The target is the type IV pilus assembly protein PilZ from Methylococcaceae.

Target sequence: MLEYDEKRNYIRMEIDCDVTYRLAGSDELHHGRCSSISGAGVSFIADRLFDPGKAMEINVIPKNTVTPSMTAFIEVIRSAQQDDGSYEVAATIKSIKGD

Starting antibody Fv, numbered sequentially along each chain: VH: QLQLQESGPGLVKPSETLTLTCTVSGGPVITWFNAWVWIRQPPGKGLEWIGHIDPFLSTVYNPSLKSRVTVSVDTSKNQFSLKLNSVAATDTALYYCARFNLPGPLIIFDIWGQGTLVTVSS VL: QSALTQPASVSGSPGQSITISCTGTSSDLGDGKFVSWYQQHPGKAPELMIYKDSERPSGVSDRFSGSKSGNTASLTISGLQAEDEADYYCSSIGDNNRIVFGGGTKLTVL

A model of the two together, with the target as the first chain:
Amino acid sequence: MLEYDEKRNYIRMEIDCDVTYRLAGSDELHHGRCSSISGAGVSFIADRLFDPGKAMEINVIPKNTVTPSMTAFIEVIRSAQQDDGSYEVAATIKSIKGD
Amino acid sequence: QLQLQESGPGLVKPSETLTLTCTVSGGPVITWFNAWVWIRQPPGKGLEWIGHIDPFLSTVYNPSLKSRVTVSVDTSKNQFSLKLNSVAATDTALYYCARFNLPGPLIIFDIWGQGTLVTVSS
Amino acid sequence: QSALTQPASVSGSPGQSITISCTGTSSDLGDGKFVSWYQQHPGKAPELMIYKDSERPSGVSDRFSGSKSGNTASLTISGLQAEDEADYYCSSIGDNNRIVFGGGTKLTVL
Repeated sequence: MLEYDEKRNYIRMEIDCDVTYRLAGSDELHHGRCSSISGAGVSFIADRLFDPGKAMEINVIPKNTVTPSMTAFIEVIRSAQQDDGSYEVAATIKSIKGD
Repeated sequence: QLQLQESGPGLVKPSETLTLTCTVSGGPVITWFNAWVWIRQPPGKGLEWIGHIDPFLSTVYNPSLKSRVTVSVDTSKNQFSLKLNSVAATDTALYYCARFNLPGPLIIFDIWGQGTLVTVSS
Repeated sequence: QSALTQPASVSGSPGQSITISCTGTSSDLGDGKFVSWYQQHPGKAPELMIYKDSERPSGVSDRFSGSKSGNTASLTISGLQAEDEADYYCSSIGDNNRIVFGGGTKLTVL
């Protein structure tokens, strides 16, 4: 498990993206939303909590027509239920597929 | 190997608009985790950040220049550009374009253009 | 006025160590803000020497080291050599994704 560095300031991309994600070893796709990506990793809204250390594949799908989709392999740092009842997952980016 | 090259006029008259272009070769101008940055250096002085644009076309500008600055991308020419309106003598500087890597353990201005001198004079 | 404050100049003899300071506000260089250091030789574009406070890019000599404590960052160059004579800039990414630079320090090797 990588050391979490969320207090270190990176440039964050403000994004409006749908995401799909799946646990490692599963073909079941889930849908979520992502509003911010930085050098520390990704935070996205999911349908449940996930334990730290869970490995996932996430596909980030921009709504604009210029930015290509990105697929990344991630590892969960933490997850928490938000005030509105949604589940926010924070994860480190382990690798980027295809670049 | 990714390379950046600035182009544009060397001389601009006061009150006119400066337009500079940075041509990106060796890779696409829209890629994840890269920001494209404009930086200038007045003669004998230090570096000043002008602004940058990310892969989602979101821009951030130096507040002191924000009212006069536009940064944009042209994917068909693989370029990004700086437009600076209403120039004055204080805008005379060496202008650099650069790649700024946004995520991961490396925060890099590891690719800079050679710089292009712009003089604002009558 | 530069957002980050550096001494205008520093000097040292070959073989000595020197330290260049860089000080900013909390919003520019406080906790959670990374500092980077750039070397600029005359007529050349700046080159990254240190990132994330203390990390060296591949190809940068271990004579260059960095640290940060509170709102002050330091670049230390040990075993000074003639080719180290250059301008040095600190930089950070402050609040709201704003990039800030120090005013620069001219290093002279005597």

All structures here are computed models, and all binding outcomes are predicted rather than measured.

## Design 1

The starting Fv, our first template, takes heavy Trp32→Ile/Phe56→His. The tryptophan contacts target Met13, Ile37, Val60, Thr67 and Met70 and hydrogen-bonds to the Pro68 backbone. The phenylalanine meets target Met13, Ile15, Cys17, Pro62 and Thr67.

For binding, the pair is predicted to be detrimental. No reliable pose emerges, but a smaller side chain and a more polar ring probably suit this hydrophobic surface poorly.

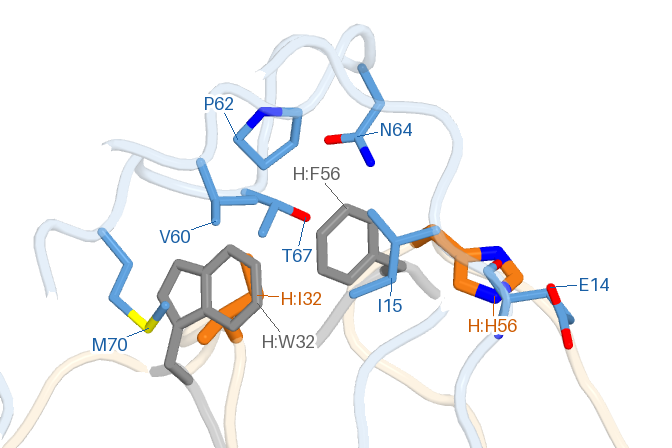
Heavy Trp32→Ile/Phe56→His, old side chains gray and new orange, with target Ile15, Val60, Pro62 and Met70 in blue. Each close-up shows one of several predicted models, with close polar atoms joined by dashes; some don't hold up in repeat predictions, and the text doesn't count them.

## Design 2

Heavy Pro55→Leu/Ile107→Tyr accompanies light Ile93→Leu. Heavy Pro55 touches target Met13 and light Ile93 touches target Ile11; their backbones hydrogen-bond to target Thr67 and Asn9, respectively. Heavy Ile107 has no lasting contact.

The modelled interaction loses strength against the template. The pose is too uncertain to blame any one substitution.

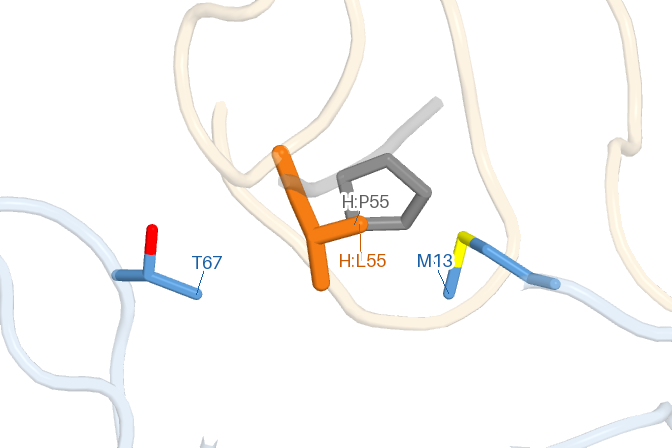
Heavy Pro55→Leu with target Met13 and Thr67.

## Design 3

Heavy Asp54→Tyr/Leu102→Ile replaces two residues resting against target Met13, the leucine also reaching Ile11.

Given these substitutions, the binder is predicted to bind worse. Added bulk or altered branching may disturb the fit, though no dependable pose confirms this.

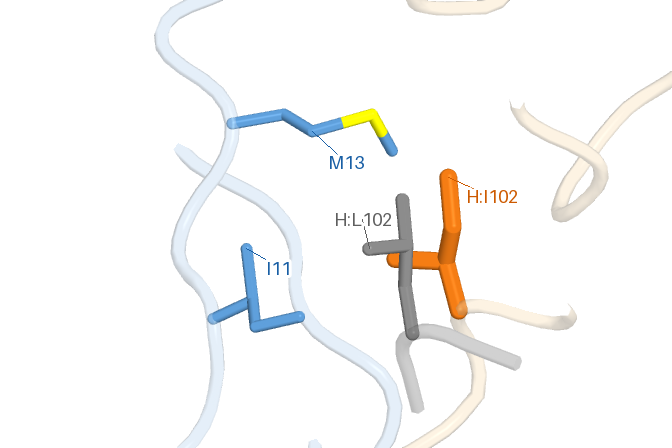
Heavy Leu102→Ile with target Ile11 and Met13.

## Design 4

Heavy Leu57→Gly/Leu106→Asn joins light Phe34→Tyr. Heavy Leu57 grazes target Val66, heavy Leu106 lacks a stable partner, and light Phe34 lies against target Arg8 and Tyr10.

The predicted effect on binding is detrimental. The binder cannot be placed reliably, leaving the cause open.

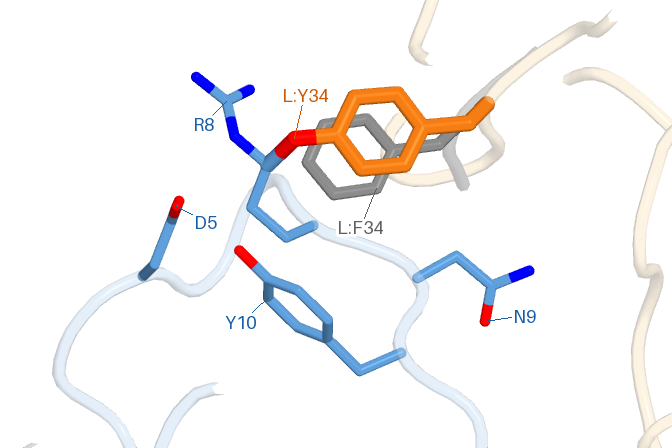
Light Phe34→Tyr with target Arg8, Asn9 and Tyr10.

## Design 5

Light Gly32→Asp/Asp53→Thr changes a glycine that hydrogen-bonds, backbone to backbone, with target Asn9, and an aspartate salt-bridged to target Arg8.

The computed interaction gains strength, and this becomes the template. The backbone bond survives, but the salt bridge disappears. Heavy Pro105 now meets target Tyr10, while heavy Phe56 leaves target Met13. The bridge seems dispensable, though these contacts do not clearly explain the gain.

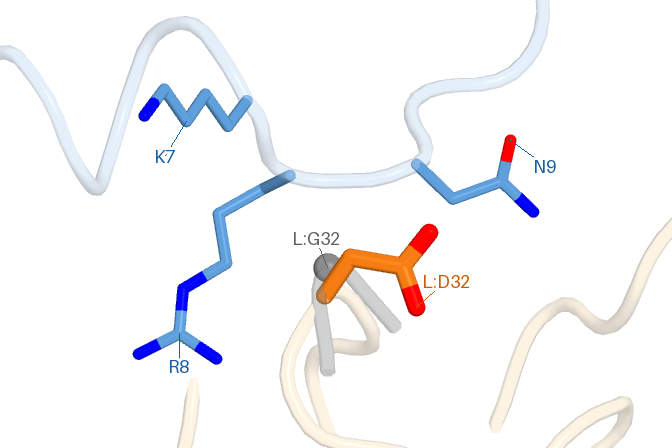
Light Gly32→Asp with target Lys7, Arg8 and Asn9.

## Design 6

Heavy Trp32→Val and light Phe34→Arg replace the rings on the target's Met13–Ile37–Met70 patch and its Arg8–Tyr10 stretch, respectively.

The binder is expected to bind far worse, and no trustworthy pose forms. Valine presumably underfills the patch, and arginine may repel target Arg8.

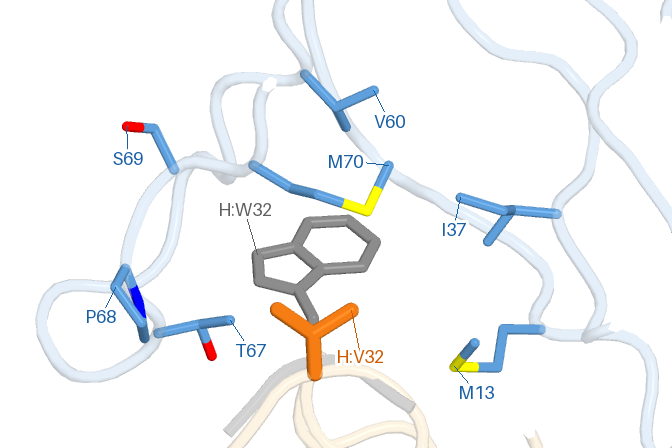
Heavy Trp32→Val with target Met13, Ile37, Val60 and Met70.

## Design 7

Heavy Trp32→Met/Pro55→Trp alters two residues that both engage target Met13 and Thr67.

For binding, this is predicted to be strongly detrimental. The geometry is unresolved, but methionine cannot donate the indole's hydrogen bond to target Pro68, and the new tryptophan may crowd its neighbours.

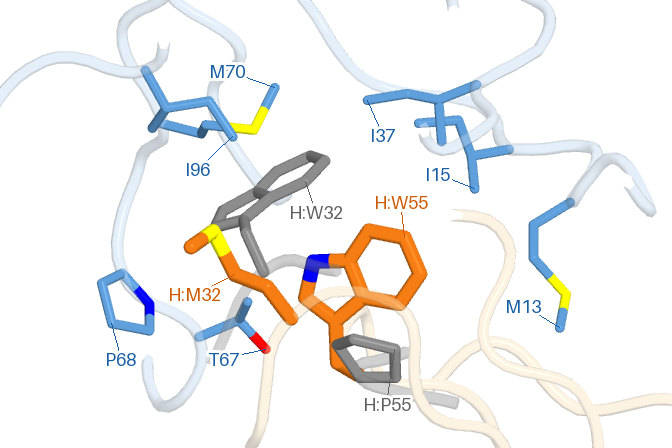
Heavy Trp32→Met/Pro55→Trp with target Met13, Thr67, Pro68 and Met70.

## Design 8

Heavy Trp32→Leu/Leu102→Trp comes with light Phe34→Ile. On the target, the old residues respectively cover the hydrophobic patch, Ile11 with Met13, and Arg8 with Tyr10.

The modelled interaction is weaker than the template's. Heavy Leu32 retains only target Met70, and light Ile34 disengages. Heavy Trp102 adds target Ile37 and Ser38, apparently without making up for the lost rings.

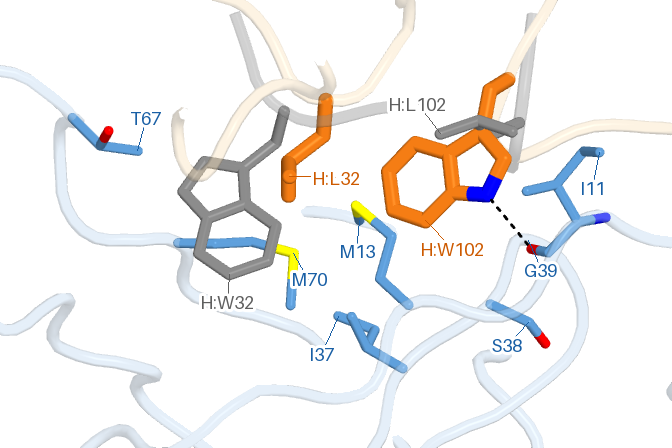
Heavy Trp32→Leu/Leu102→Trp with target Ile11, Met13, Ile37 and Met70.

## Design 9

Heavy Pro105→Gly and light Phe34→Tyr change two residues touching target Tyr10; the phenylalanine also meets target Arg8.

This variant is predicted to bind worse. Both positions lose target Tyr10, a plausible cause, although light Tyr34 keeps target Arg8 and heavy Phe56 regains target Met13.

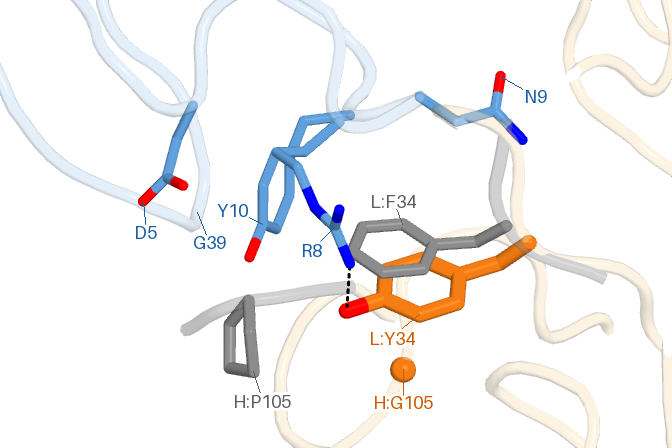
Light Phe34→Tyr and heavy Pro105→Gly with target Arg8, Tyr10 and Gly39.

## Design 10

Heavy Pro55→Phe/Gly104→Ile replaces the proline at target Met13 and Thr67 and a glycine skimming target Tyr10, Gly39 and Ala40.

The pair is predicted to be neutral for binding, so the template stays. Heavy Phe55 preserves the proline's packing and backbone bond. Heavy Ile104 rests on target Gly39 while heavy Trp32 loses target Met13, perhaps an even trade.

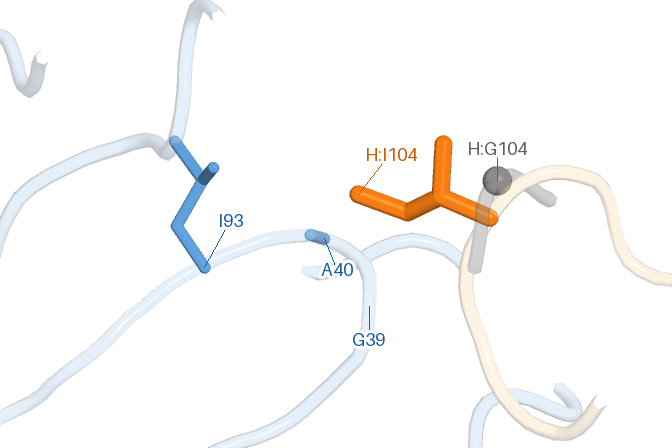
Heavy Gly104→Ile with target Gly39, Ala40 and Ile93, the old binder overlaid on the new pose.

## Design 11

Heavy Pro105→Gly/Ile107→Asp changes CDR-H3 residues that now lean on target Tyr10 and Ile11, respectively.

The computed interaction gains greatly in strength, giving a new template. Heavy Asp107 still touches target Ile11 and also hydrogen-bonds to its backbone. Heavy Gly105 only brushes the surface, but heavy Gly104 forms a backbone-to-backbone bond with target Gly39. Heavy Phe56 recovers target Met13, and light Lys52 reaches target Leu2.

A more flexible loop bearing a carboxylate may better satisfy the target's exposed backbone. Heavy Gly105 also appears in design 9, so it does not guarantee a gain.

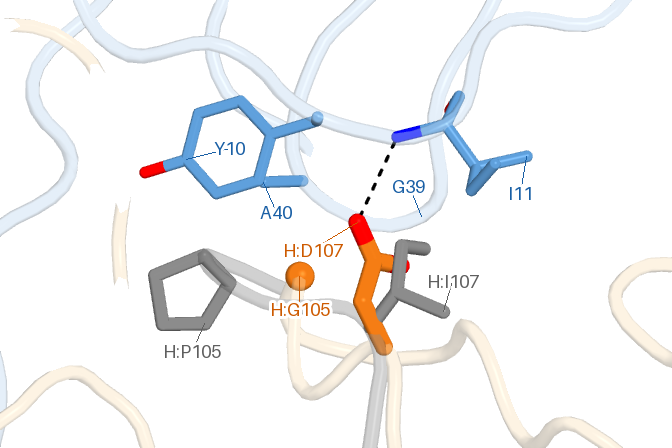
Heavy Pro105→Gly/Ile107→Asp with target Tyr10, Ile11 and Gly39.

## Design 12

Heavy Leu106→Lys joins light Ile93→Val/Gly94→Ala. The leucine has no persistent contact. Both light residues hydrogen-bond through their backbones to target Asn9, and the isoleucine touches target Ile11.

The binder is expected to bind better, and all three substitutions carry forward. Those contacts persist, while light Lys52 and Glu55 lose target Leu2, leaving the improvement unexplained.

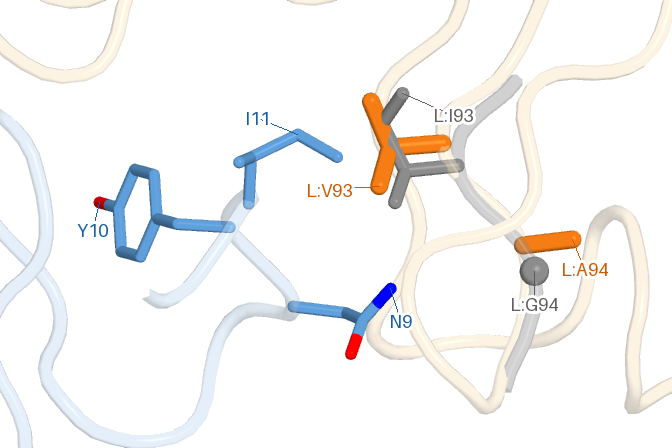
Light Ile93→Val/Gly94→Ala with target Asn9, Tyr10 and Ile11.

## Design 13

Heavy Asn34→Ile/Ala35→Val alters two CDR-H1 residues, neither consistently touching the target.

For binding, the pair is predicted to be beneficial, and it enters the template. Heavy Ile34 stays disengaged, and heavy Val35 merely grazes target Ile11. These hydrophobic side chains may act indirectly, bracing the loop that carries heavy Trp32 and Phe33.

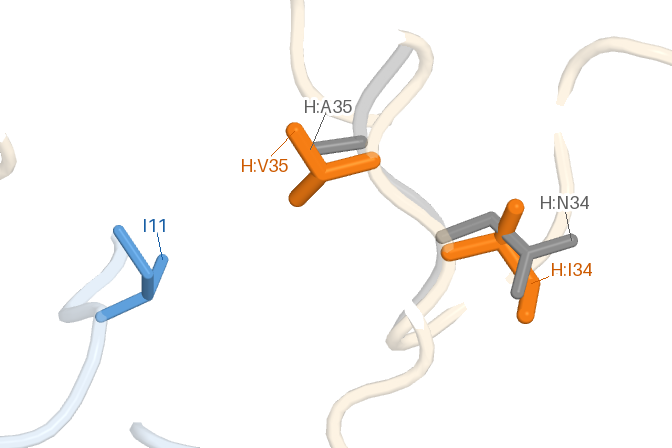
Heavy Asn34→Ile/Ala35→Val with target Ile11.

## Design 14

Light Phe34→Tyr/Asn97→Phe replaces the ring on target Arg8 and Tyr10 and an asparagine that touches target Ile11 and hydrogen-bonds to the Arg12 backbone.

The modelled interaction roughly keeps the strength of the template, which stays. Light Tyr34 holds both partners this time. Light Phe97 lies against target Ile11 and Arg12, possibly offsetting the lost hydrogen bond.

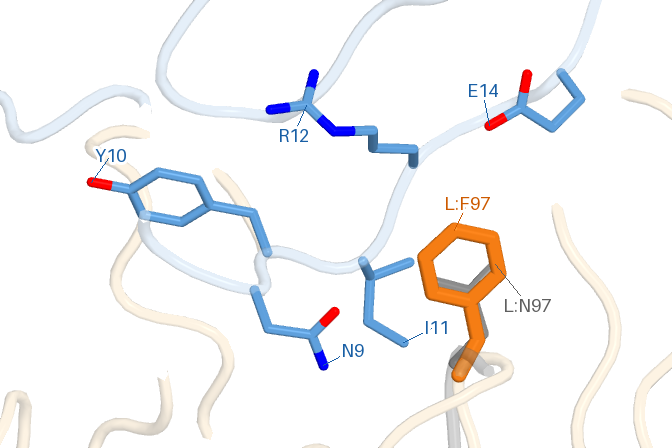
Light Asn97→Phe with target Ile11 and Arg12.

## Design 15

Heavy Pro55→Gln and light Ala94→Leu change residues whose backbones bond to target Thr67 and Asn9, respectively.

The variant is expected to bind about as well as the template and is not kept. Heavy Gln55 retains the proline's contacts and adds packing against target Thr67. Light Leu94 loses target Asn9, but light Phe34 and Ser92 bond to it instead, perhaps compensating. Heavy Trp32 and Phe33 leave target Met13, and heavy Asp107 loses its packing against target Ile11.

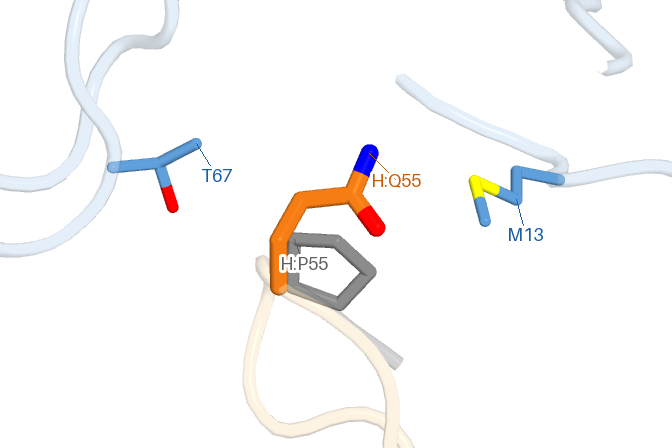
Heavy Pro55→Gln with target Met13 and Thr67.

## Design 16

Heavy Phe56→Leu accompanies light Ala94→Leu. The ring spans target Met13, Ile15, Cys17, Pro62 and Thr67; the alanine bonds to target Asn9.

The predicted effect is neutral, and the template stands. Heavy Leu56 gives up target Met13 and Cys17, light Leu94 and Asp32 release target Asn9, and heavy Asp107 no longer packs against target Ile11. New contacts may balance this: heavy Ile30 with target Thr67, heavy Trp32 with target Pro62, and the light Phe34 backbone with target Asn9.

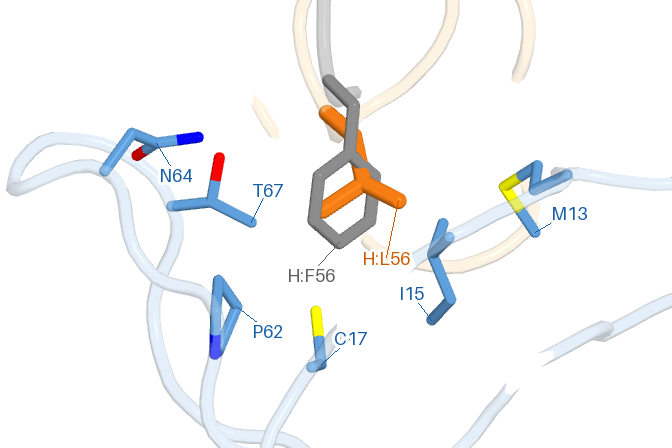
Heavy Phe56→Leu with target Met13, Ile15, Cys17, Pro62 and Thr67.

## Final template

Design 13 is the overall best, predicted to bind far better than the start. It carries heavy Asn34→Ile/Ala35→Val/Pro105→Gly/Leu106→Lys/Ile107→Asp and light Gly32→Asp/Asp53→Thr/Ile93→Val/Gly94→Ala.

Final sequence: VH: QLQLQESGPGLVKPSETLTLTCTVSGGPVITWFIVWVWIRQPPGKGLEWIGHIDPFLSTVYNPSLKSRVTVSVDTSKNQFSLKLNSVAATDTALYYCARFNLPGGKDIFDIWGQGTLVTVSS VL: QSALTQPASVSGSPGQSITISCTGTSSDLGDDKFVSWYQQHPGKAPELMIYKTSERPSGVSDRFSGSKSGNTASLTISGLQAEDEADYYCSSVADNNRIVFGGGTKLTVL

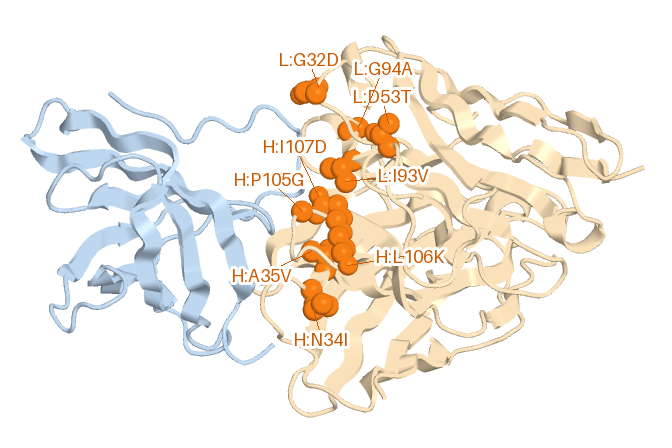
The final complex, target pale blue and binder pale orange, with side chains that differ from the start as orange spheres.

The predictions favor aromatic cover of the target's hydrophobic patch by heavy Trp32 and Phe33, with a hydrophobic residue at heavy 56. They also favor hydrogen bonds to the target's loops: heavy Gly104 to target Gly39, heavy Asp107 to target Ile11, and the backbones of light 32, 93 and 94 to target Asn9. Light 34 appears to need a ring against target Arg8 and Tyr10, whereas heavy 55 can keep its backbone bond as proline, phenylalanine or glutamine.

The predictions argue against shrinking heavy Trp32, removing the ring at light 34, or replacing heavy Leu102. Every such design is predicted to bind worse, although each also carries other substitutions.